# A nanobody against a TfoX C-terminal domain

The site to be recognised mixed acidic side chains with aromatic and aliphatic groups, most of them on helices. A binder had to cover the nonpolar patches while supplying partners for the charges and backbone carbonyls between them. The target was a TfoX C-terminal domain-containing protein from an unclassified Armatimonadota bacterium, possibly just one domain of it.

Target: MPHRTPLTDETPVAELWNLSDLTAGWLNELGIHTHGQLAEADLYELWAELKVRHRQVSKLMFYAVWGAVHNCHWQEVPPSEKDAFEAWRATVK

Starting nanobody: QVQLVESGGGLVQAGGSLRLSCAASGSISRFGTVGWYRQAPGKQRELVAAIRRRNIIVYADSVKGRFTLSRDNAKNTVYLQMNSLKPEDTAVYYCNVMRRTAYWGQGTQVTVSS

In silico complex, binder last:
Amino acid sequence: MPHRTPLTDETPVAELWNLSDLTAGWLNELGIHTHGQLAEADLYELWAELKVRHRQVSKLMFYAVWGAVHNCHWQEVPPSEKDAFEAWRATVK
Amino acid sequence: QVQLVESGGGLVQAGGSLRLSCAASGSISRFGTVGWYRQAPGKQRELVAAIRRRNIIVYADSVKGRFTLSRDNAKNTVYLQMNSLKPEDTAVYYCNVMRRTAYWGQGTQVTVSS
Repeated sequence: MPHRTPLTDETPVAELWNLSDLTAGWLNELGIHTHGQLAEADLYELWAELKVRHRQVSKLMFYAVWGAVHNCHWQEVPPSEKDAFEAWRATVK
Repeated sequence: QVQLVESGGGLVQAGGSLRLSCAASGSISRFGTVGWYRQAPGKQRELVAAIRRRNIIVYADSVKGRFTLSRDNAKNTVYLQMNSLKPEDTAVYYCNVMRRTAYWGQGTQVTVSS
């Protein structure tokens, strides 16, 4: 059962919804170790950097980080935010 | 919270020009992506032009060489200069900014007649 601890700015990213030791490690490579740091990031540009570094990264990783920031399961990402991500992907070649 | 207001749309003959403006209620420099999308009736919303981080500007192939995207950070405004307009450019044009949550304007209609 992930993410039972109350959320603070200092909560390690590995303890957030949707994230694992593996994906938290990817965030750590970019200097993001805590919820506070993740919440300040540009999630679209973060996803782009993760995709460059790890070819297996898909749209599900965007949903995962979005949910981690907003303290919810990745399946609960609003349809409007999923649509915005797809619209944004057109800016990436 | 950011509010976006588009202006500058209208009816124009093919070959003409329009300049769209998008005024933001707050600083647009905080957003990694600012740009314009459009949606024609019965079609999916498509990218027109966007400014990404490090001022990388991306244009849809269909508008390259005809449209120019710019921004004025002091006025928190994004502009789209549209030249050599074609009937296929007819659509509602939406201003957009993105960082964690995407914010969209209400859209401005551009109609290009033959």

Every structure and outcome here was computed, and no affinity was measured. Residues are numbered sequentially along each chain, not by an antibody scheme.

## Histidine in place of Met98

Computed binding went down sharply. In the binder's CDR3, methionine had lain against the target's Tyr44 and Trp88; with histidine, the model found no reliable arrangement. A rigid, polar ring probably suited these aromatics less than a flexible, nonpolar chain.

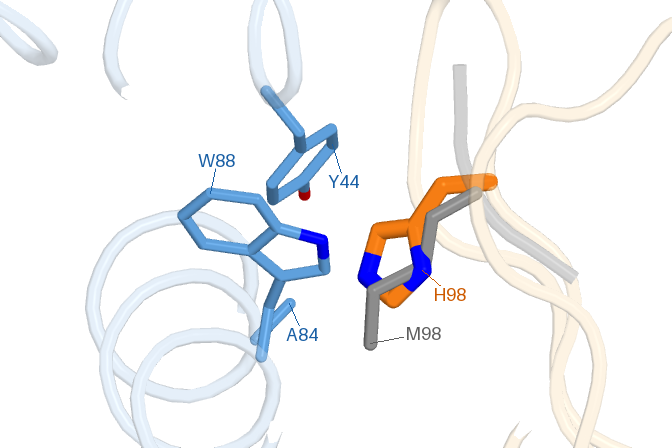
Histidine in place of Met98, overlaid on the earlier pose near target Tyr44, Ala84 and Trp88, with old side chains gray, new ones orange and target residues blue. These views use one predicted model apiece and draw its polar contacts as dashes; some don't hold up in repeat predictions, and the text doesn't count them.

## Tyrosine in place of Phe31, serine in place of Arg53, asparagine in place of Arg100

Together these swaps were predicted to improve binding, and the mutant became the best design so far. Ser53 in CDR2 added a hydrogen bond to the target's Glu45. Asn100 in CDR3 kept arginine's contacts with target Ala39, Leu43 and Trp66, while Tyr31 in CDR1 made no lasting contact. The binder's Arg52 also reached target Trp88, and its Thr101 left target Glu81. No one swap could be credited from this comparison.

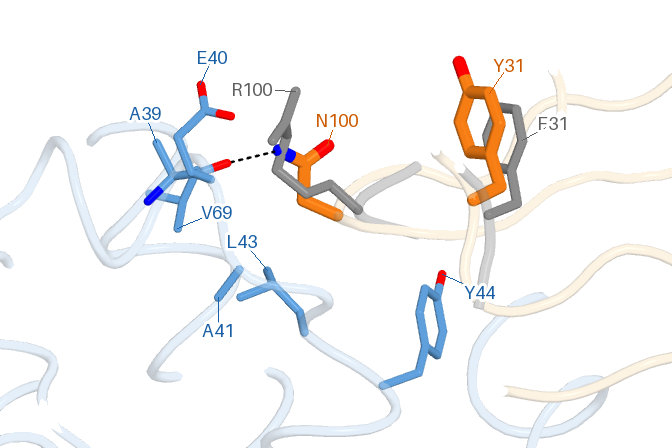
Asparagine in place of Arg100 and tyrosine in place of Phe31, with target Ala39, Glu40, Leu43 and Tyr44.

## Arginine in place of Ser53, tyrosine in place of Met98, arginine in place of Asn100

This mutant scored far below the best design so far. The binder shifted: Arg100 formed a salt bridge with target Glu40 but gave up the bonds to Ala39 and Trp66, and Tyr98 lay against Leu43 and Tyr44, away from Trp88. Arg53 still touched target Glu45. The new ion pair apparently could not repay the lost contacts.

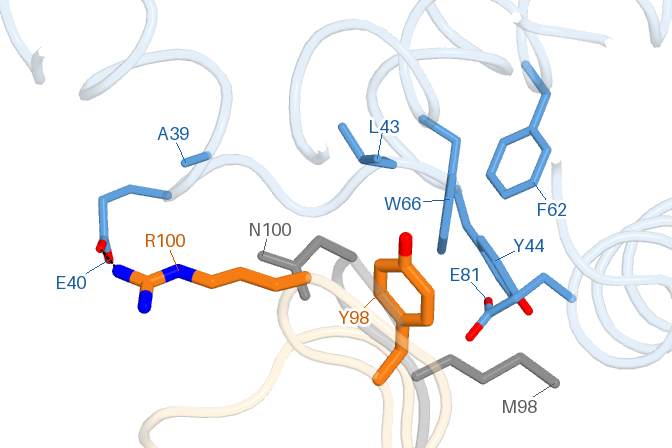
Arginine in place of Asn100 and tyrosine in place of Met98, with target Glu40, Leu43, Tyr44 and Trp66.

## Lysine in place of Gly32, arginine in place of Thr33, isoleucine in place of Ser53

By the model, this mutant was much less likely to bind, and its placement was uncertain. Thr33 in CDR1 had hydrogen-bonded to target Trp88, and Ser53 to Glu45. Losing both hydroxyls or crowding CDR1 with long cations could have been responsible.

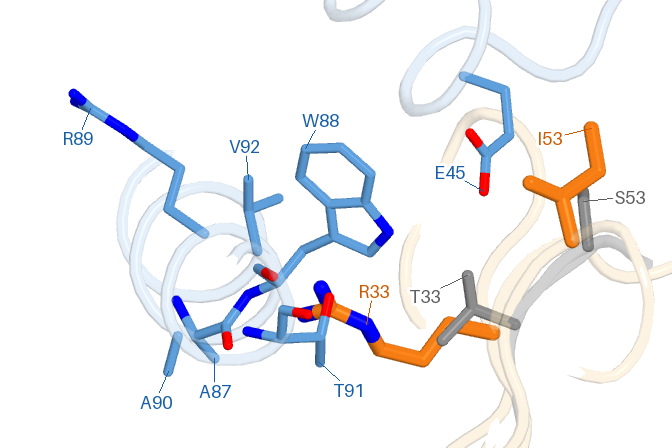
Arginine in place of Thr33 and isoleucine in place of Ser53, overlaid on the earlier pose near target Glu45 and Trp88.

## Glycine in place of Ala102

Removing one methyl group was predicted to impair binding severely, leaving no dependable complex. This CDR3 residue had bonded to target Glu81 through its backbone, which glycine could also do. The contacts thus offered no explanation, though glycine may have loosened the loop.

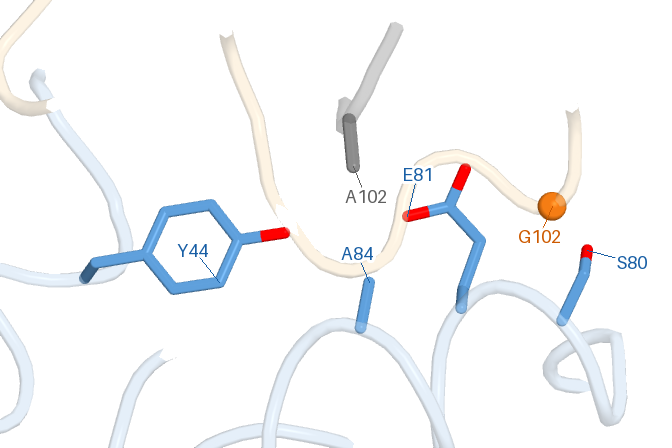
Glycine in place of Ala102, overlaid on the earlier pose near target Glu81 and Ala84.

## Tyrosine in place of Arg99

Computed binding fell steeply, and the docking became uncertain. Arg99 in CDR3 had formed a salt bridge with target Glu40, bonded to its backbone, touched Asp42 and paired main chains with Leu43. A neutral phenol probably served this acidic stretch poorly.

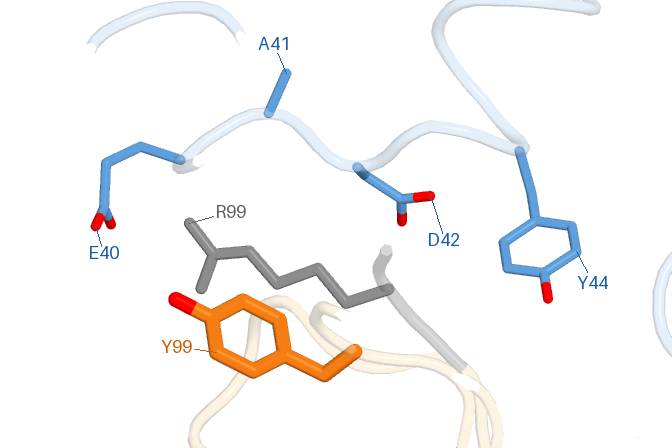
Tyrosine in place of Arg99, overlaid on the earlier pose near target Glu40 and Asp42.

## Isoleucine in place of Thr33, leucine in place of Ala50, leucine in place of Arg99

The mutant scored far lower and could not be placed reliably. It lacked the side chains that had bonded to target Trp88 and Glu40, and added bulk in CDR2 where Ala50 had grazed target Thr91. Any of the three swaps might have contributed.

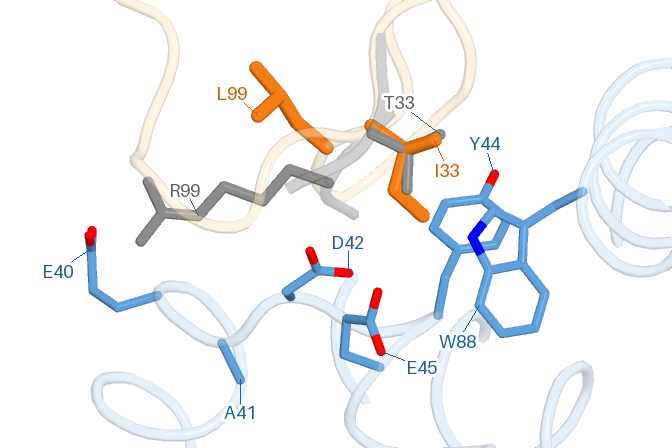
Leucine in place of Arg99 and isoleucine in place of Thr33, overlaid on the earlier pose near target Glu40, Asp42 and Trp88.

## Tryptophan in place of Arg99

Again the model made binding much less likely, with no settled pose. Indole offers one hydrogen-bond donor and no charge, so it was presumably a poor substitute for guanidinium beside the target's Glu40 and Asp42.

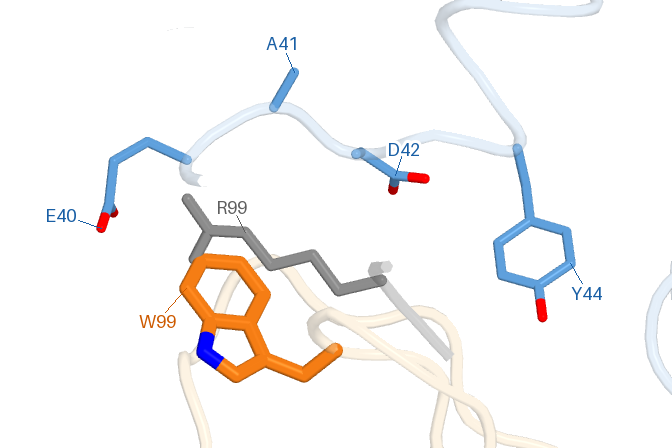
Tryptophan in place of Arg99, overlaid on the earlier pose near target Glu40 and Asp42.

## Tyrosine in place of Asn100

A large drop in computed binding followed, and the complex was poorly defined. Asparagine had lain against target Leu43 while bonding to the Ala39 backbone and, through its own backbone, to Trp66. A ring may have been too bulky to preserve that arrangement.

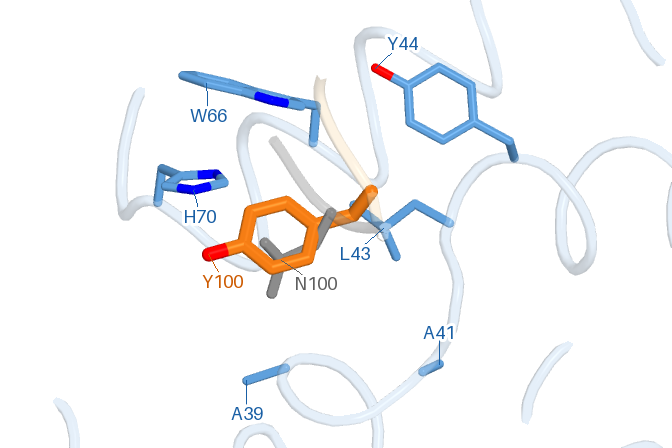
Tyrosine in place of Asn100, overlaid on the earlier pose near target Ala39, Leu43 and Trp66.

## Proline in place of Gly32

Computed binding went up, making this the best design so far. Glycine had only brushed target Asp42, whereas proline rested against it and may also have stiffened CDR1. The binder's Arg52 gained contact with target Val92, and its Arg99 a bond to the Ala39 backbone. The gain came even though binder Thr33 drew back from Trp88 and Ser53 lost its bond to Glu45.

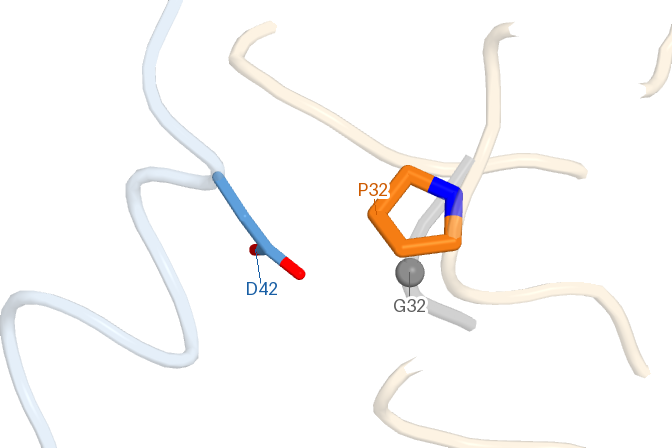
Proline in place of Gly32, beside target Asp42.

## Phenylalanine in place of Asn100

This swap was predicted to impair binding greatly and gave no trustworthy pose. Phenylalanine brought much of tyrosine's bulk and had no side-chain donor for the target's Ala39 carbonyl, which suggested that nonpolar surface near Leu43 was not enough.

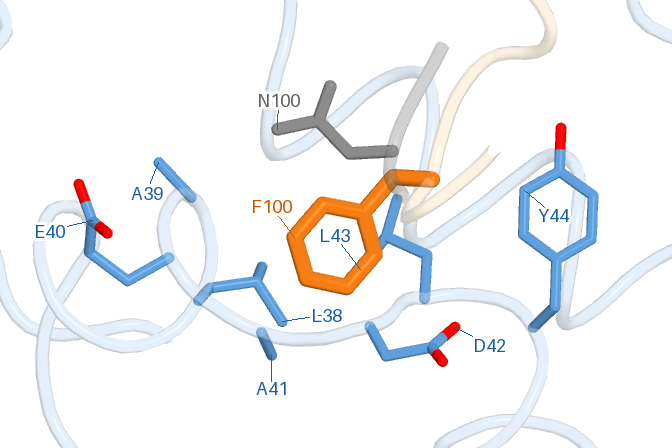
Phenylalanine in place of Asn100, overlaid on the earlier pose near target Ala39 and Leu43.

## Tyrosine in place of Arg52

The mutant scored well below the best design so far, its orientation unresolved. Arg52 in CDR2 had paired with target Glu45 while lying along Trp88, Thr91 and Val92. Tyrosine could supply surface, but not the salt bridge.

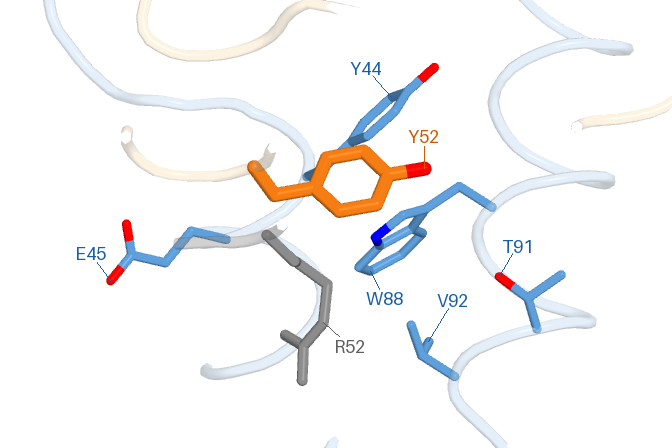
Tyrosine in place of Arg52, with target Glu45, Trp88, Thr91 and Val92.

## Arginine in place of Asn100

Restoring the original residue made binding far less likely, by the model, and left the pose in doubt. Arginine had made the same contacts as asparagine in the starting design, so contacts alone did not explain this. In the altered background, the compact amide apparently fitted better.

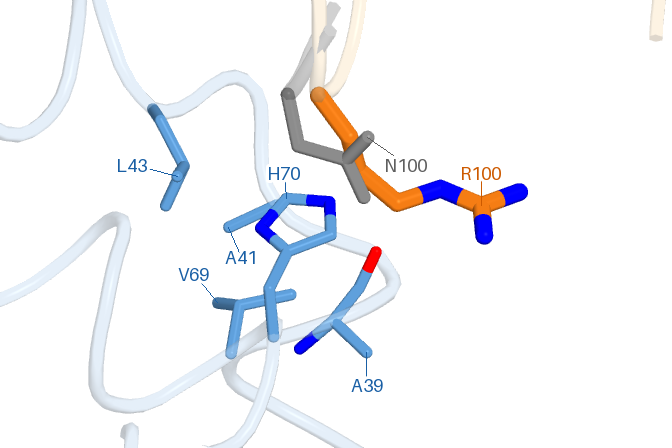
Arginine in place of Asn100, overlaid on the earlier pose near target Ala39, Leu43 and His70.

## Valine in place of Thr33

Computed binding went down markedly. Threonine had by now only skimmed target Asp42 and Trp88, and the similarly sized valine made firmer contact with Trp88. The contacts did not account for the loss.

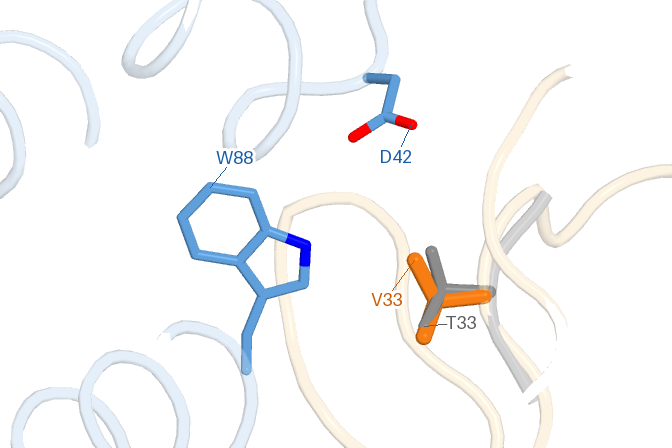
Valine in place of Thr33, with target Asp42 and Trp88.

## Arginine in place of Ser53, tyrosine in place of Met98, serine in place of Asn100

These swaps were predicted to impair binding heavily, and no convincing complex emerged. They altered the residues facing target Glu45, Trp88 and Ala39 at once, so the cause could not be isolated.

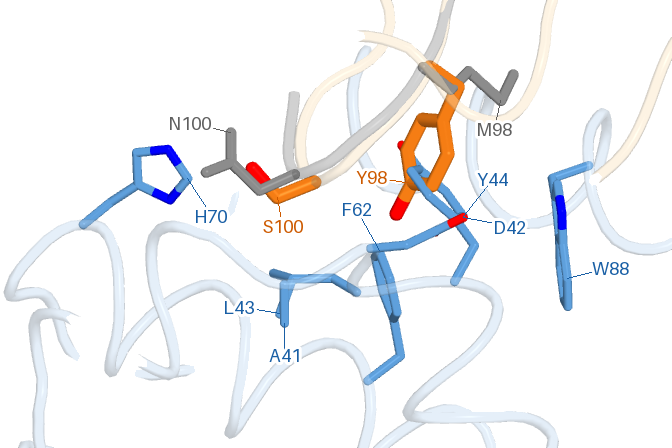
Serine in place of Asn100 and tyrosine in place of Met98, overlaid on the earlier pose near target Leu43, Tyr44 and Trp88.

## Lysine in place of Arg52

The mutant scored far lower and lacked a reliable pose. Lysine kept the positive charge, so the target's Glu45 and its neighbours probably also required arginine's reach or its flat guanidinium group.

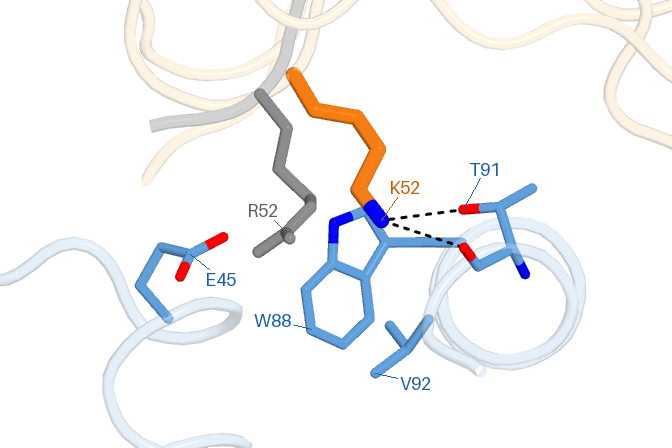
Lysine in place of Arg52, with target Glu45, Trp88, Thr91 and Val92.

## Phenylalanine in place of Thr33

By the model, this mutant was more likely to bind, and it became the best design so far. The ring lay against both Trp88 and Thr91 of the target, while binder Arg52 withdrew from Trp88 and Val58 from Thr91. Given valine's result, the benefit probably came from aromatic shape and reach rather than hydrophobicity alone.

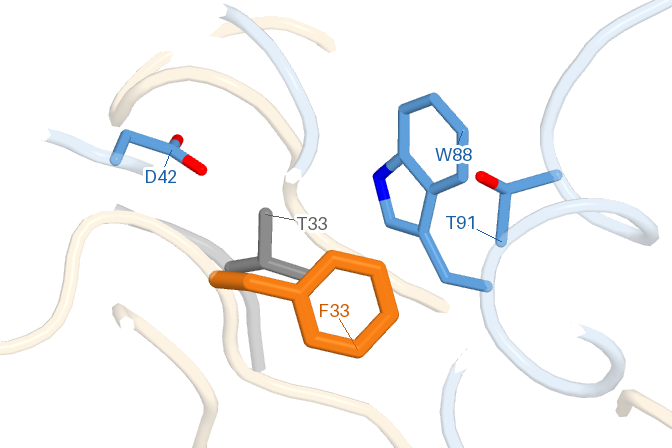
Phenylalanine in place of Thr33, with target Asp42, Trp88 and Thr91.

## Serine in place of Val58

Computed binding dropped steeply, with no secure placement. This CDR2 valine had made only glancing contact with target Thr91, too little to explain the effect. It may have supported neighbouring binder residues.

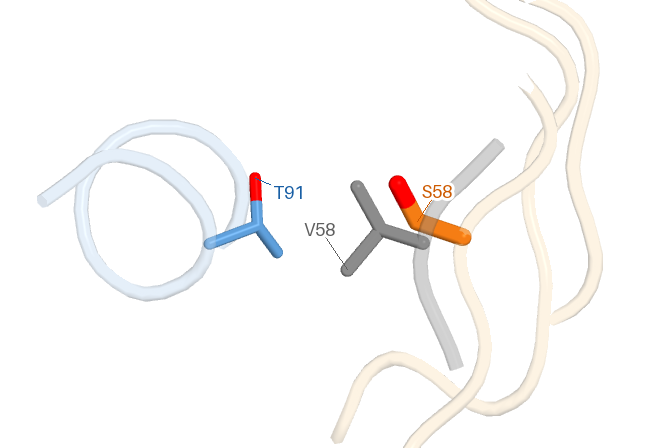
Serine in place of Val58, beside target Thr91.

## The final design

The best design overall carried Tyr31, Pro32, Phe33, Ser53 and Asn100. It scored far above the start, and its predicted interface was confident.

Final nanobody: QVQLVESGGGLVQAGGSLRLSCAASGSISRYPFVGWYRQAPGKQRELVAAIRSRNIIVYADSVKGRFTLSRDNAKNTVYLQMNSLKPEDTAVYYCNVMRNTAYWGQGTQVTVSS

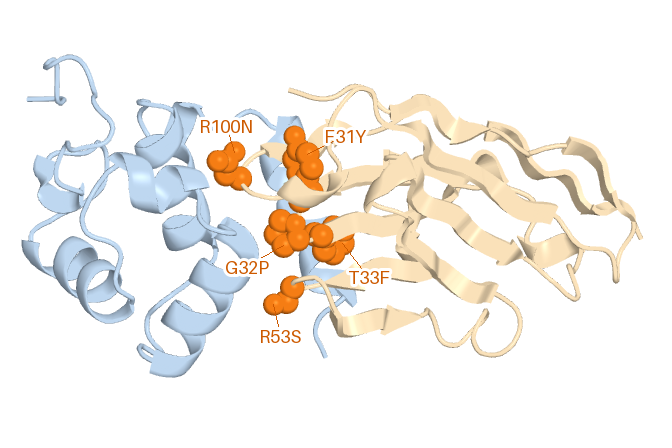
The final complex, with the target pale blue, the binder pale orange and side chains that differ from the start as orange spheres.

## What the predictions favored

At the target's Ala39–Leu43 stretch, the predictions favored binder Arg99 and a compact, polar Asn100, both bonding to exposed backbone, with Pro32 against Asp42. Target Glu45 called for arginine specifically at binder position 52. Around target Tyr44, Trp88 and Thr91, the favored partners were flexible Met98 and aromatic Phe33. The binder's framework residues Tyr37, Leu47 and Trp104 covered target Ala87, Ala90 and Thr91 throughout the successive best designs' shared site, though none was varied.

The swaps to avoid were rings at binder positions 52, 99 and 100, histidine at 98, and a return to arginine at 100. Even conservative changes, namely lysine at 52, valine at 33 and glycine at 102, carried large predicted costs, as did serine at 58, a position with little direct contact.